Biochemist: The target is a xylose isomerase-like TIM barrel domain-containing protein from Verrucomicrobiota.

Target sequence: MLERIAEQARLRKIMLGIEIRESLEEIPFDTDWDFFFQRFEDPTICYWHDIGHAQIKENLGFIHHRLHLESMVGRLGGFHLHDVQFPARDHRPPGRGMIDFEGLKHIVKPEHIKVFELSPSLKTDAAKDGVAHLKSIWGED

Starting minibinder: MKIYLVIRFGLKKEGGKPIIELKIHIYDKNGSLFKFKFKLPVSKDTKKKIEDLLLFALDIASKQ

Predicted complex (target, then binder):
């Protein structure tokens, strides 16, 4: 299935991003990322990192967040960005949770797509301050 | 201009039955272009339905 979709994406010059799973009920795919990308050598396929869901997985003991992201950097296409208050309250503004954005900065490149996924219930100023905070840390505009 | 089609799979239970949740986001460097969310029962047809939905989304992305 994914080989056909990757071929069709390549023909259309569209990058195909595979995002880290959000579900906590089953985890077979997250432990096999290296295996997955070894079988899909096509550079059209990239990894998409949801920073909040990865932090929740770390809080639950499933991964080491920084080491996982470092191992994926060769295939990393972009991010879904938000913060997490321990243990799993996600979609918080960056700086209002526990994620060490400074400690992840060395992995982030200008070509990575950065998409903020903040709760719609946040006050506008809190959301704007969080976006500005992260952009300041990572040197983004 | 690069366009990204980002896929997230989730496996969940609803009413004791497994459900595949498929989220598709289409981005360019300037932001989000489209978002789709589908819930699919697990069956022998589910793989074909997922392929068809992904091809549909690729067609939408290619017209941008």
């Amino acid at each position: 299935m994914l080989e056909r979709i990757a071929e069709q994406a390549r023909l259309r010059k569209i990058m195909l991003g595979i995002e880290i799973r959000e579900s906590l009920e089953e985890i077979p795919f997250d432990t096999d990322w290296d295996f997955f990308f070894q079988r899909f050598e096509d550079p059209t396929i990239c990894y998409w990192h949801d920073i909040g869901h990865a932090q929740i997985k770390e809080n639950l003991g499933f991964i080491h967040h920084r080491l996982h992201l470092e191992s994926m950097v060769g295939r990393l296409g972009g991010f879904h960005l938000h913060d997490v208050q321990f243990p799993a309250r996600d979609h918080r503004p960056p700086g209002r949770g526990m994620i060490d954005f400074e400690g992840l900065k060395h992995i982030v490149k200008p070509e990575h797509i950065k998409v903020f996924e903040l709760s719609p219930s946040l006050k506008t100023d809190a959301a704007k301050d969080g976006v500005a905070h992260l952009k300041s840390i990572w040197g983004e505009d | 201009m690069k366009i990204y089609l980002v896929i997230r799979f989730g496996l969940k239970k609803e009413g004791g039955k497994p459900i595949i949740e498929l989220k598709i986001h289409i981005y360019d460097k300037n932001g989000s272009l489209f978002k789709f969310k589908f819930k699919l029962p697990v069956s022998k047809d589910t793989k074909k339905k997922i392929e068809d939905l992904l091809l549909f989304a690729l067609d939408i992305a290619s017209k941008q």

Structural biologist: Every structure and outcome here is computed, and none is measured.

Biochemist: The first mutant has L11R and H25F. The binder's Leu11, on its first strand, rests against target Glu26, while His25, on its second, grazes target His80 and Glu117. Should I worry about binding?

Structural biologist: No, it is predicted to improve. Arg11 only brushes target Glu25 and Glu26, but Phe25 packs against target His80, which also gains a hydrogen bond from binder Arg8. Aromatic packing may help, though neither edit is isolated. This becomes the parent sequence.

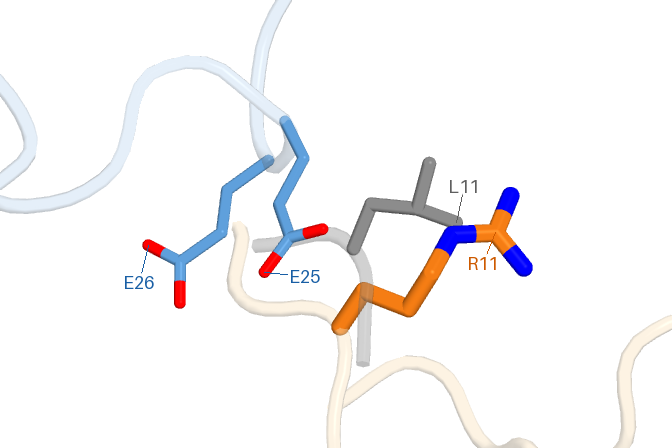
L11R beside target Glu25 and Glu26, with the old side chain gray, the new one orange and target residues blue. In every panel, a dashed line is a polar contact in that particular model; the discussion ignores those that don't recur across predictions.

Biochemist: Are I7V and F9Y bad news? On the first strand, Ile7 touches target Leu16 and pairs with the backbone of Gly17 and Glu19, while Phe9 makes a backbone hydrogen bond to target Arg21.

Structural biologist: Neither good nor bad, by prediction. Val7 loses the Leu16 contact but keeps the pairing, which may matter more. Tyr9 skims target Arg21 and Glu26. The parent sequence stays.

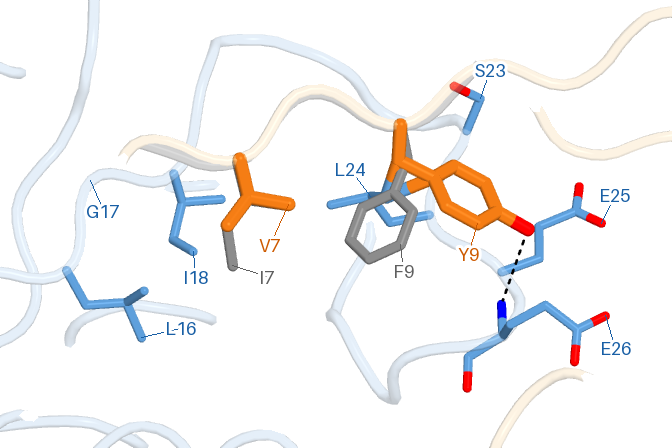
I7V and F9Y with target Leu16, Gly17 and Glu26.

Biochemist: Do I3L and R8N hold the target more firmly? Ile3 pairs with target Met15's backbone. Arg8 forms salt bridges with target Glu19, Asp50 and Glu117 and contacts His53 and His80.

Structural biologist: No, about as firmly, in the model. Leu3 keeps the pairing and touches target Ile14. Asn8 hydrogen-bonds to target Glu19 and meets Arg21. Losing the salt bridges costs surprisingly little, perhaps because burying charges offsets their attraction. Neither edit is kept.

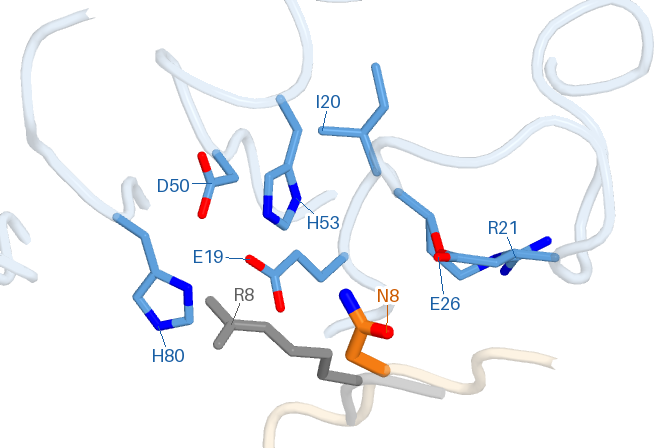
R8N with target Glu19, Arg21, Asp50 and His80.

Biochemist: Should I prioritize F9T with L58R? Phe9 has its backbone bond to target Arg21, and Leu58, on the binder's helix, nestles against target Gln8, Ala9 and Ile14.

Structural biologist: No, predicted binding falls sharply. Thr9 touches target Ile27 and Phe29. Arg58 hydrogen-bonds to target Gln8 but crowds the like-charged Arg12, whose salt bridge with binder Asp59 disappears. A long, charged side chain probably suits this snug, largely nonpolar spot poorly.

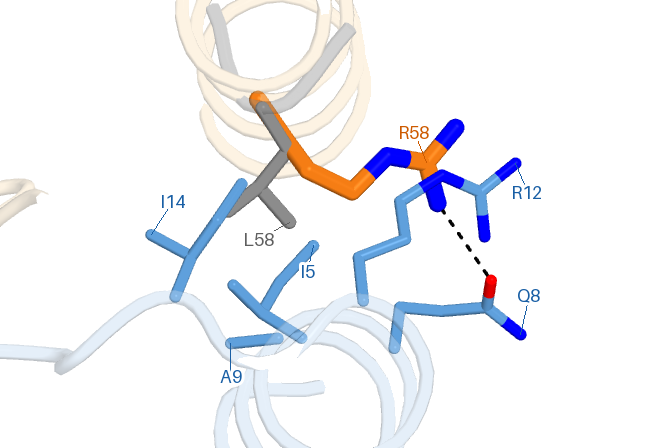
L58R among target Gln8, Ala9, Arg12 and Ile14.

Biochemist: What would you expect from I3T and K29L? Ile3 pairs with target Met15, and Lys29, in a binder loop, just reaches target Ile113.

Structural biologist: Probably no change in binding. Thr3 keeps the pairing and touches target Ile14, while Leu29 finds no lasting partner. Threonine, like isoleucine, suits strands, which may explain the tolerance. The parent sequence stands.

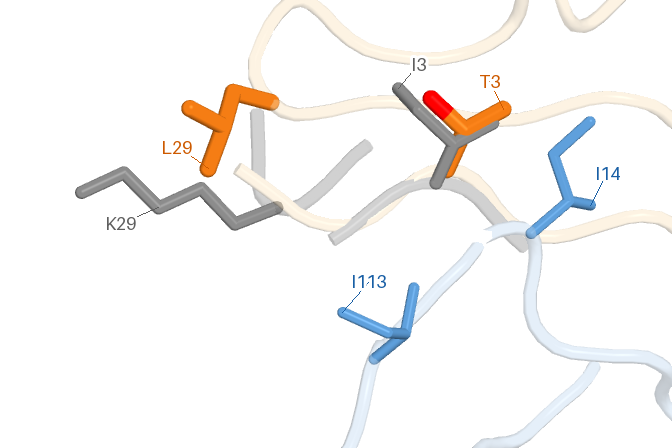
I3T and K29L with target Ile14 and Ile113.

Biochemist: What consequence do Y4L and R8L have? Tyr4, on the first strand, lies against target Met15, Cys46, Trp48 and Ile113, and Arg8 has its acidic partners.

Structural biologist: Predicted binding becomes weaker. The binder shifts and its strand slips by a residue, so Leu4 takes over binder Leu5's backbone bonds to target Met15 and Gly17. Leu8 loses steady contact. Since Asn8 is tolerated, I suspect the missing aromatic ring, though both edits may contribute.

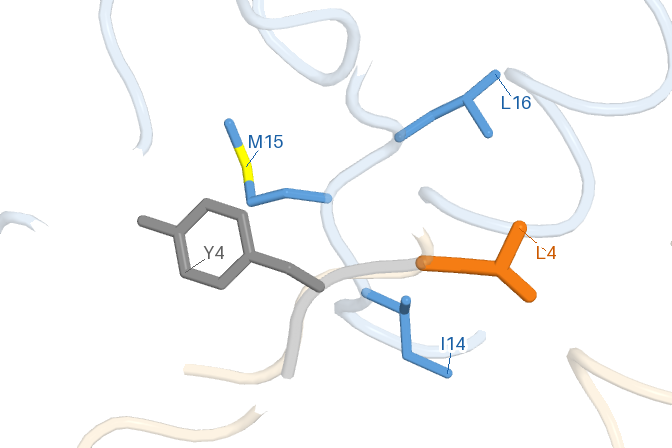
Y4L with target Ile14, Met15 and Leu16, the old binder overlaid on the new pose.

Biochemist: Could Y4K with E51A wreck binding? Tyr4 fills that same hydrophobic patch, and Glu51, on the helix, touches target Met1 and forms a salt bridge with Arg4.

Structural biologist: Yes, it is predicted to worsen greatly. Lys4 reaches target Met15 and Ile113 but not Cys46 or Trp48, and Ala51 retains only target Met1. Losing both the ring and the charge pair plausibly loosens strand and helix together.

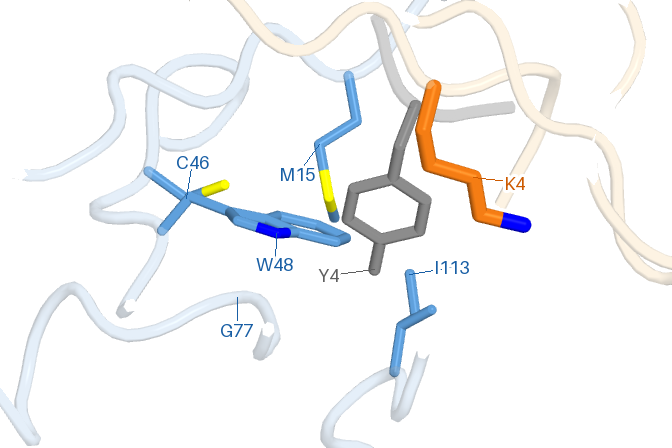
Y4K with target Met15, Cys46, Trp48 and Ile113.

Biochemist: Are L54S and L55M bad news? Both helix leucines touch target Ile5, and Leu55 also meets Gln8.

Structural biologist: Neither good nor bad, the prediction says. Ser54 still touches target Ile5, while Met55 spans Arg4, Ile5 and Gln8. This stretch seems permissive, unless methionine compensates for the smaller serine. Neither edit is kept.

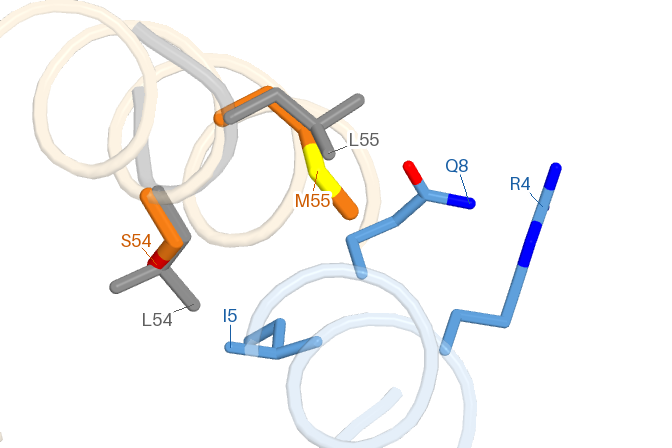
L54S and L55M against target Arg4, Ile5 and Gln8.

Biochemist: Do K2Q and I3K give a firmer hold? Lys2, just before the first strand, grazes target Met15, and Ile3 pairs with its backbone.

Structural biologist: Yes, the predicted hold is firmer. Gln2 hydrogen-bonds to target Lys13's backbone and packs against Met15, while Lys3 preserves the pairing. Glutamine may secure the strand's end, but the edits share the credit. This is the new parent sequence.

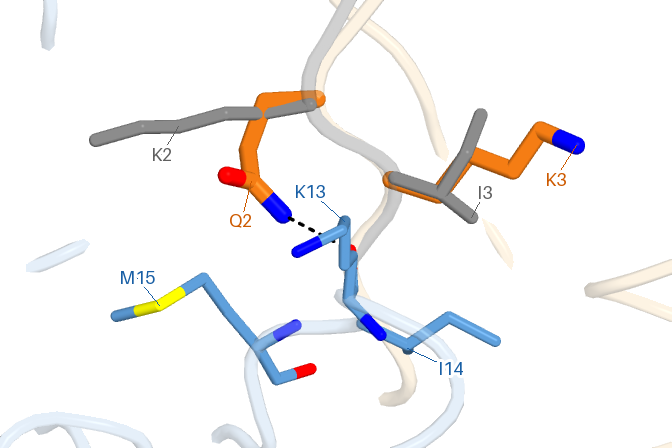
K2Q and I3K beside target Lys13, Ile14 and Met15.

Biochemist: Should I prioritize F9T with N30K? Phe9 now only skims target Arg21, and Asn30, in a loop, has no stable partner.

Structural biologist: There is no particular reason to, as predicted binding is level. Thr9 brushes target Arg21 and Glu26, and Lys30 stays free. That points to L58R as the likely cause of the earlier drop.

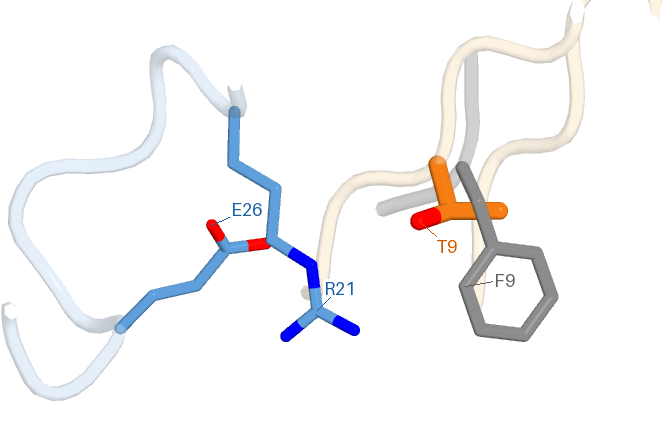
F9T near target Arg21 and Glu26.

Biochemist: What would K29R and I50R do? Lys29 now hydrogen-bonds to target Pro110's backbone and touches Ile113, near the like-charged Lys114. Ile50, on the helix, contacts target Met1.

Structural biologist: Probably nothing to binding. Arg29 keeps only the Ile113 contact, and Arg50 still meets Met1, presumably through its nonpolar stem. The parent sequence stays.

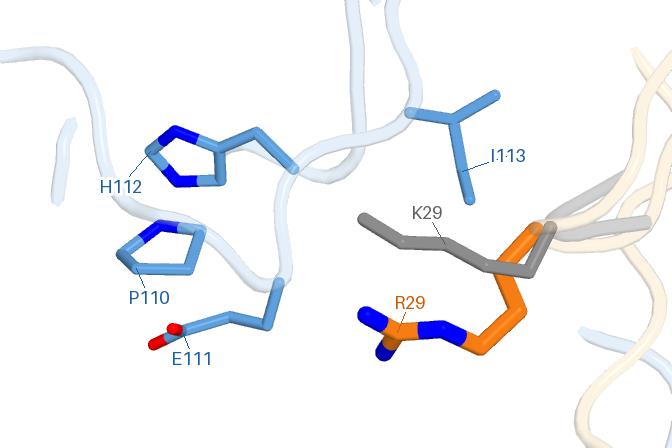
K29R beside target Pro110 and Ile113.

Biochemist: What follows from K3A and E51Q? Lys3 pairs with target Met15, while Glu51 touches target Met1 and bridges to Arg4.

Structural biologist: Modelled binding weakens. Ala3 keeps the pairing, but Gln51 holds only Met1. Glutamine has glutamate's shape without its charge, so the lost salt bridge is a plausible cause, although K3A could also be responsible.

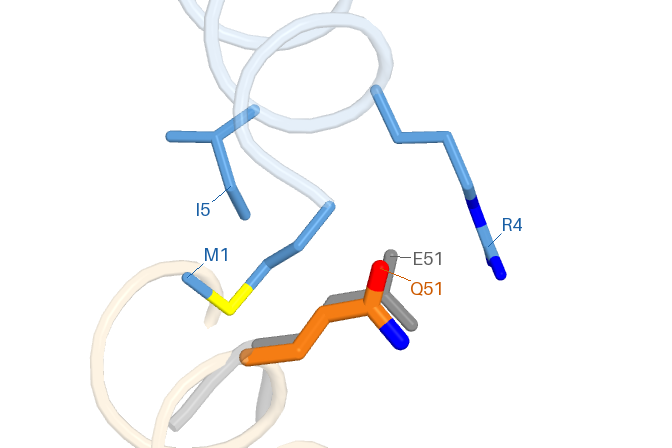
E51Q with target Met1, Arg4 and Ile5.

Biochemist: Should I worry about F9L with N30K? Again, Phe9 hardly reaches target Arg21, and Asn30 has no partner.

Structural biologist: No, they seem to leave predicted binding alone. Leu9 touches target Leu24, and Lys30 remains free. Position 9's partners keep changing, suggesting it has no fixed site. Neither edit is kept.

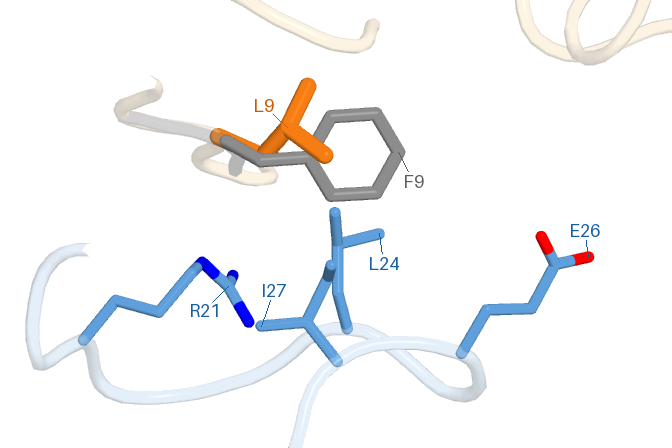
F9L near target Arg21, Leu24 and Glu26.

Biochemist: Are G10D and R11Q bad news? Gly10, on the first strand, has no regular contact, and Arg11 now lies against target Glu26.

Structural biologist: Neither good nor bad in the model, so the parent sequence stands. Asp10 sits near the like-charged Glu26, which Gln11 just brushes. Charge seems to matter little here, hinting that H25F drives the first mutant's gain.

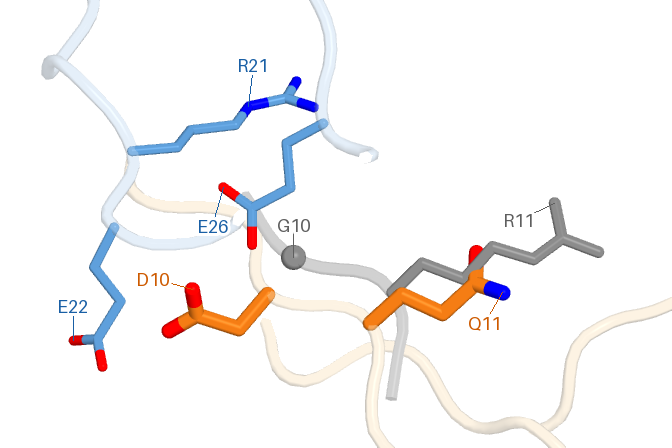
G10D and R11Q near target Arg21, Glu22 and Glu26.

Biochemist: Do L5F and I50K bind more firmly? Leu5 pairs with target Met15 and Gly17 and touches Leu16, while Ile50 meets target Met1.

Structural biologist: No, about as firmly, by prediction. Phe5 and Lys50 reproduce those contacts, though binder Asp59 loses its bridge to target Arg12. Backbone pairing probably accommodates either hydrophobic residue at position 5. Neither edit is kept.

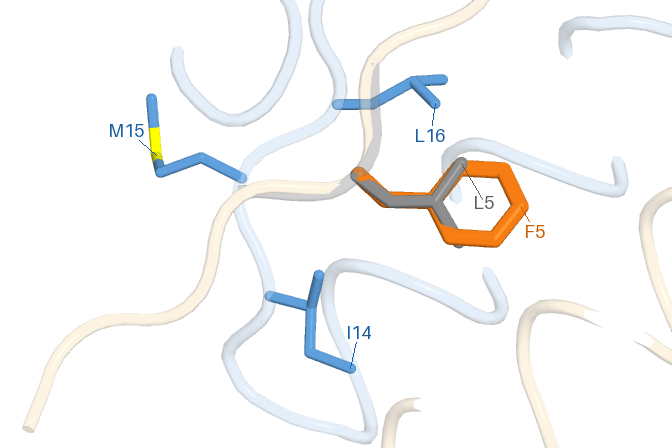
L5F with target Ile14, Met15 and Leu16.

Biochemist: Should I prioritize Y4F with L55R? Tyr4 occupies the patch around target Trp48, and Leu55 touches target Ile5 and Gln8.

Structural biologist: Not especially, since predicted binding is unchanged. Phe4 keeps all the tyrosine's partners, suggesting that the ring matters more than the hydroxyl. Arg55 gives up its packing and approaches the like-charged target Arg4, with no evident net cost.

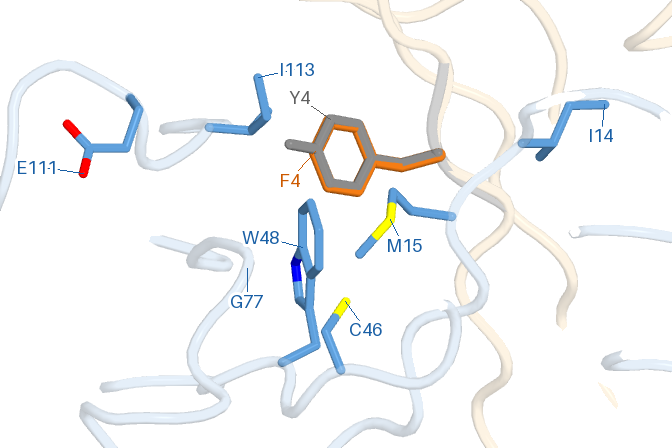
Y4F against target Met15, Cys46, Trp48 and Ile113.

Biochemist: What do you expect of K3A with R11K? Lys3 pairs with target Met15, and Arg11 rests on target Glu26.

Structural biologist: Probably weaker binding. Ala3 stays paired, and Lys11 grazes target Glu25 and Glu26. The contacts explain little, but both mutants with K3A fare worse, perhaps because alanine supports a strand poorly. That also clouds the case against E51Q.

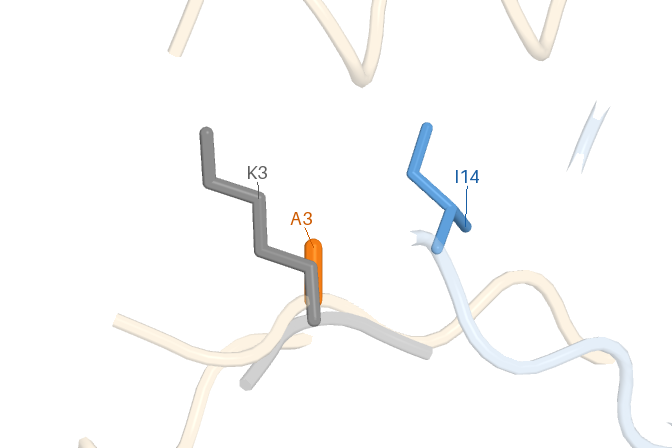
K3A beside target Ile14.

Biochemist: What consequence do K3R and L58W have? Lys3 has its backbone pairing, and Leu58 sits against target Gln8, Ala9 and Ile14.

Structural biologist: Predicted binding becomes much weaker. Arg3 stays paired and touches target Ile14. Trp58 hydrogen-bonds to target Gln8's backbone and adds Arg12 and Leu16 as neighbors. Extra contacts don't explain a loss, but the bulky ring may strain the fit. K3R is not ruled out.

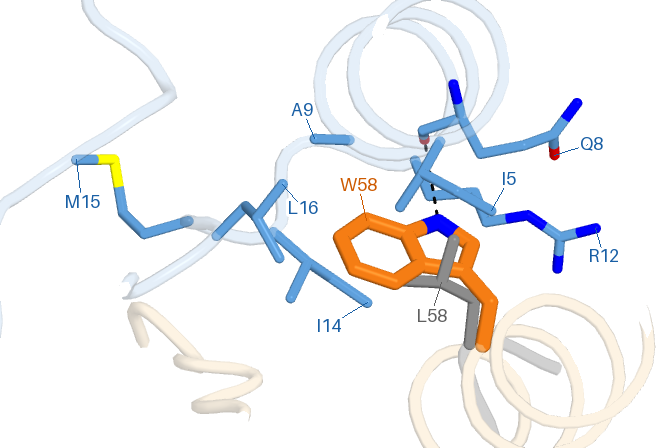
L58W among target Gln8, Ala9, Arg12, Ile14 and Leu16.

Biochemist: Which design is best overall?

Structural biologist: The one carrying L11R, H25F, K2Q and I3K. It is predicted to bind far better than the start, with a confidently modelled interface.

Final sequence: MQKYLVIRFGRKKEGGKPIIELKIFIYDKNGSLFKFKFKLPVSKDTKKKIEDLLLFALDIASKQ

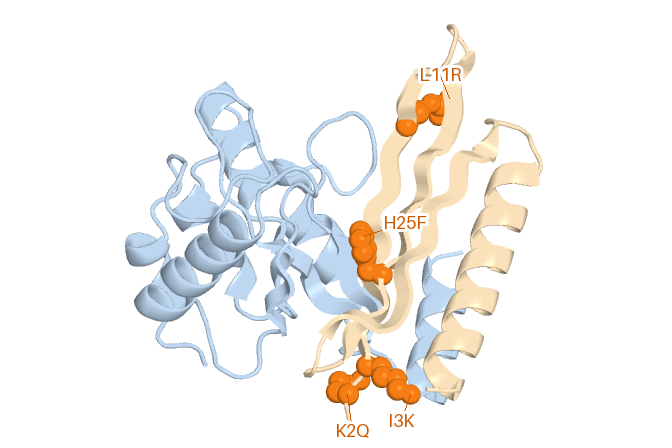
The final complex, with the target pale blue, the binder pale orange and side chains that differ from the start as orange spheres.

Biochemist: So what does this target want from a binder?

Structural biologist: The predictions favor a strand, binder positions 3 to 7, paired with the backbone of target Met15, Gly17 and Glu19. They favor tyrosine or phenylalanine at position 4 against target Trp48 and its neighbors, and Gln2 with Lys3 at the strand's start. On the second strand, Phe25 and Tyr27 bring rings against target His80, though Tyr27 is never varied. Binder Arg8 meets an acidic cluster but appears replaceable by asparagine.

On the helix, they favor leucine at position 58 against target Ala9 and Ile14, and probably glutamate at 51 opposite target Arg4. Binder positions 9 to 11, 29, 30, 50, 54 and 55 accept the alternatives tried with little sign of harm. Since the edits come in pairs, blame is inferred, but the predictions argue against losing the ring at 4, alanine at 3, removing the charge at 51, and bulky or positive side chains at 58.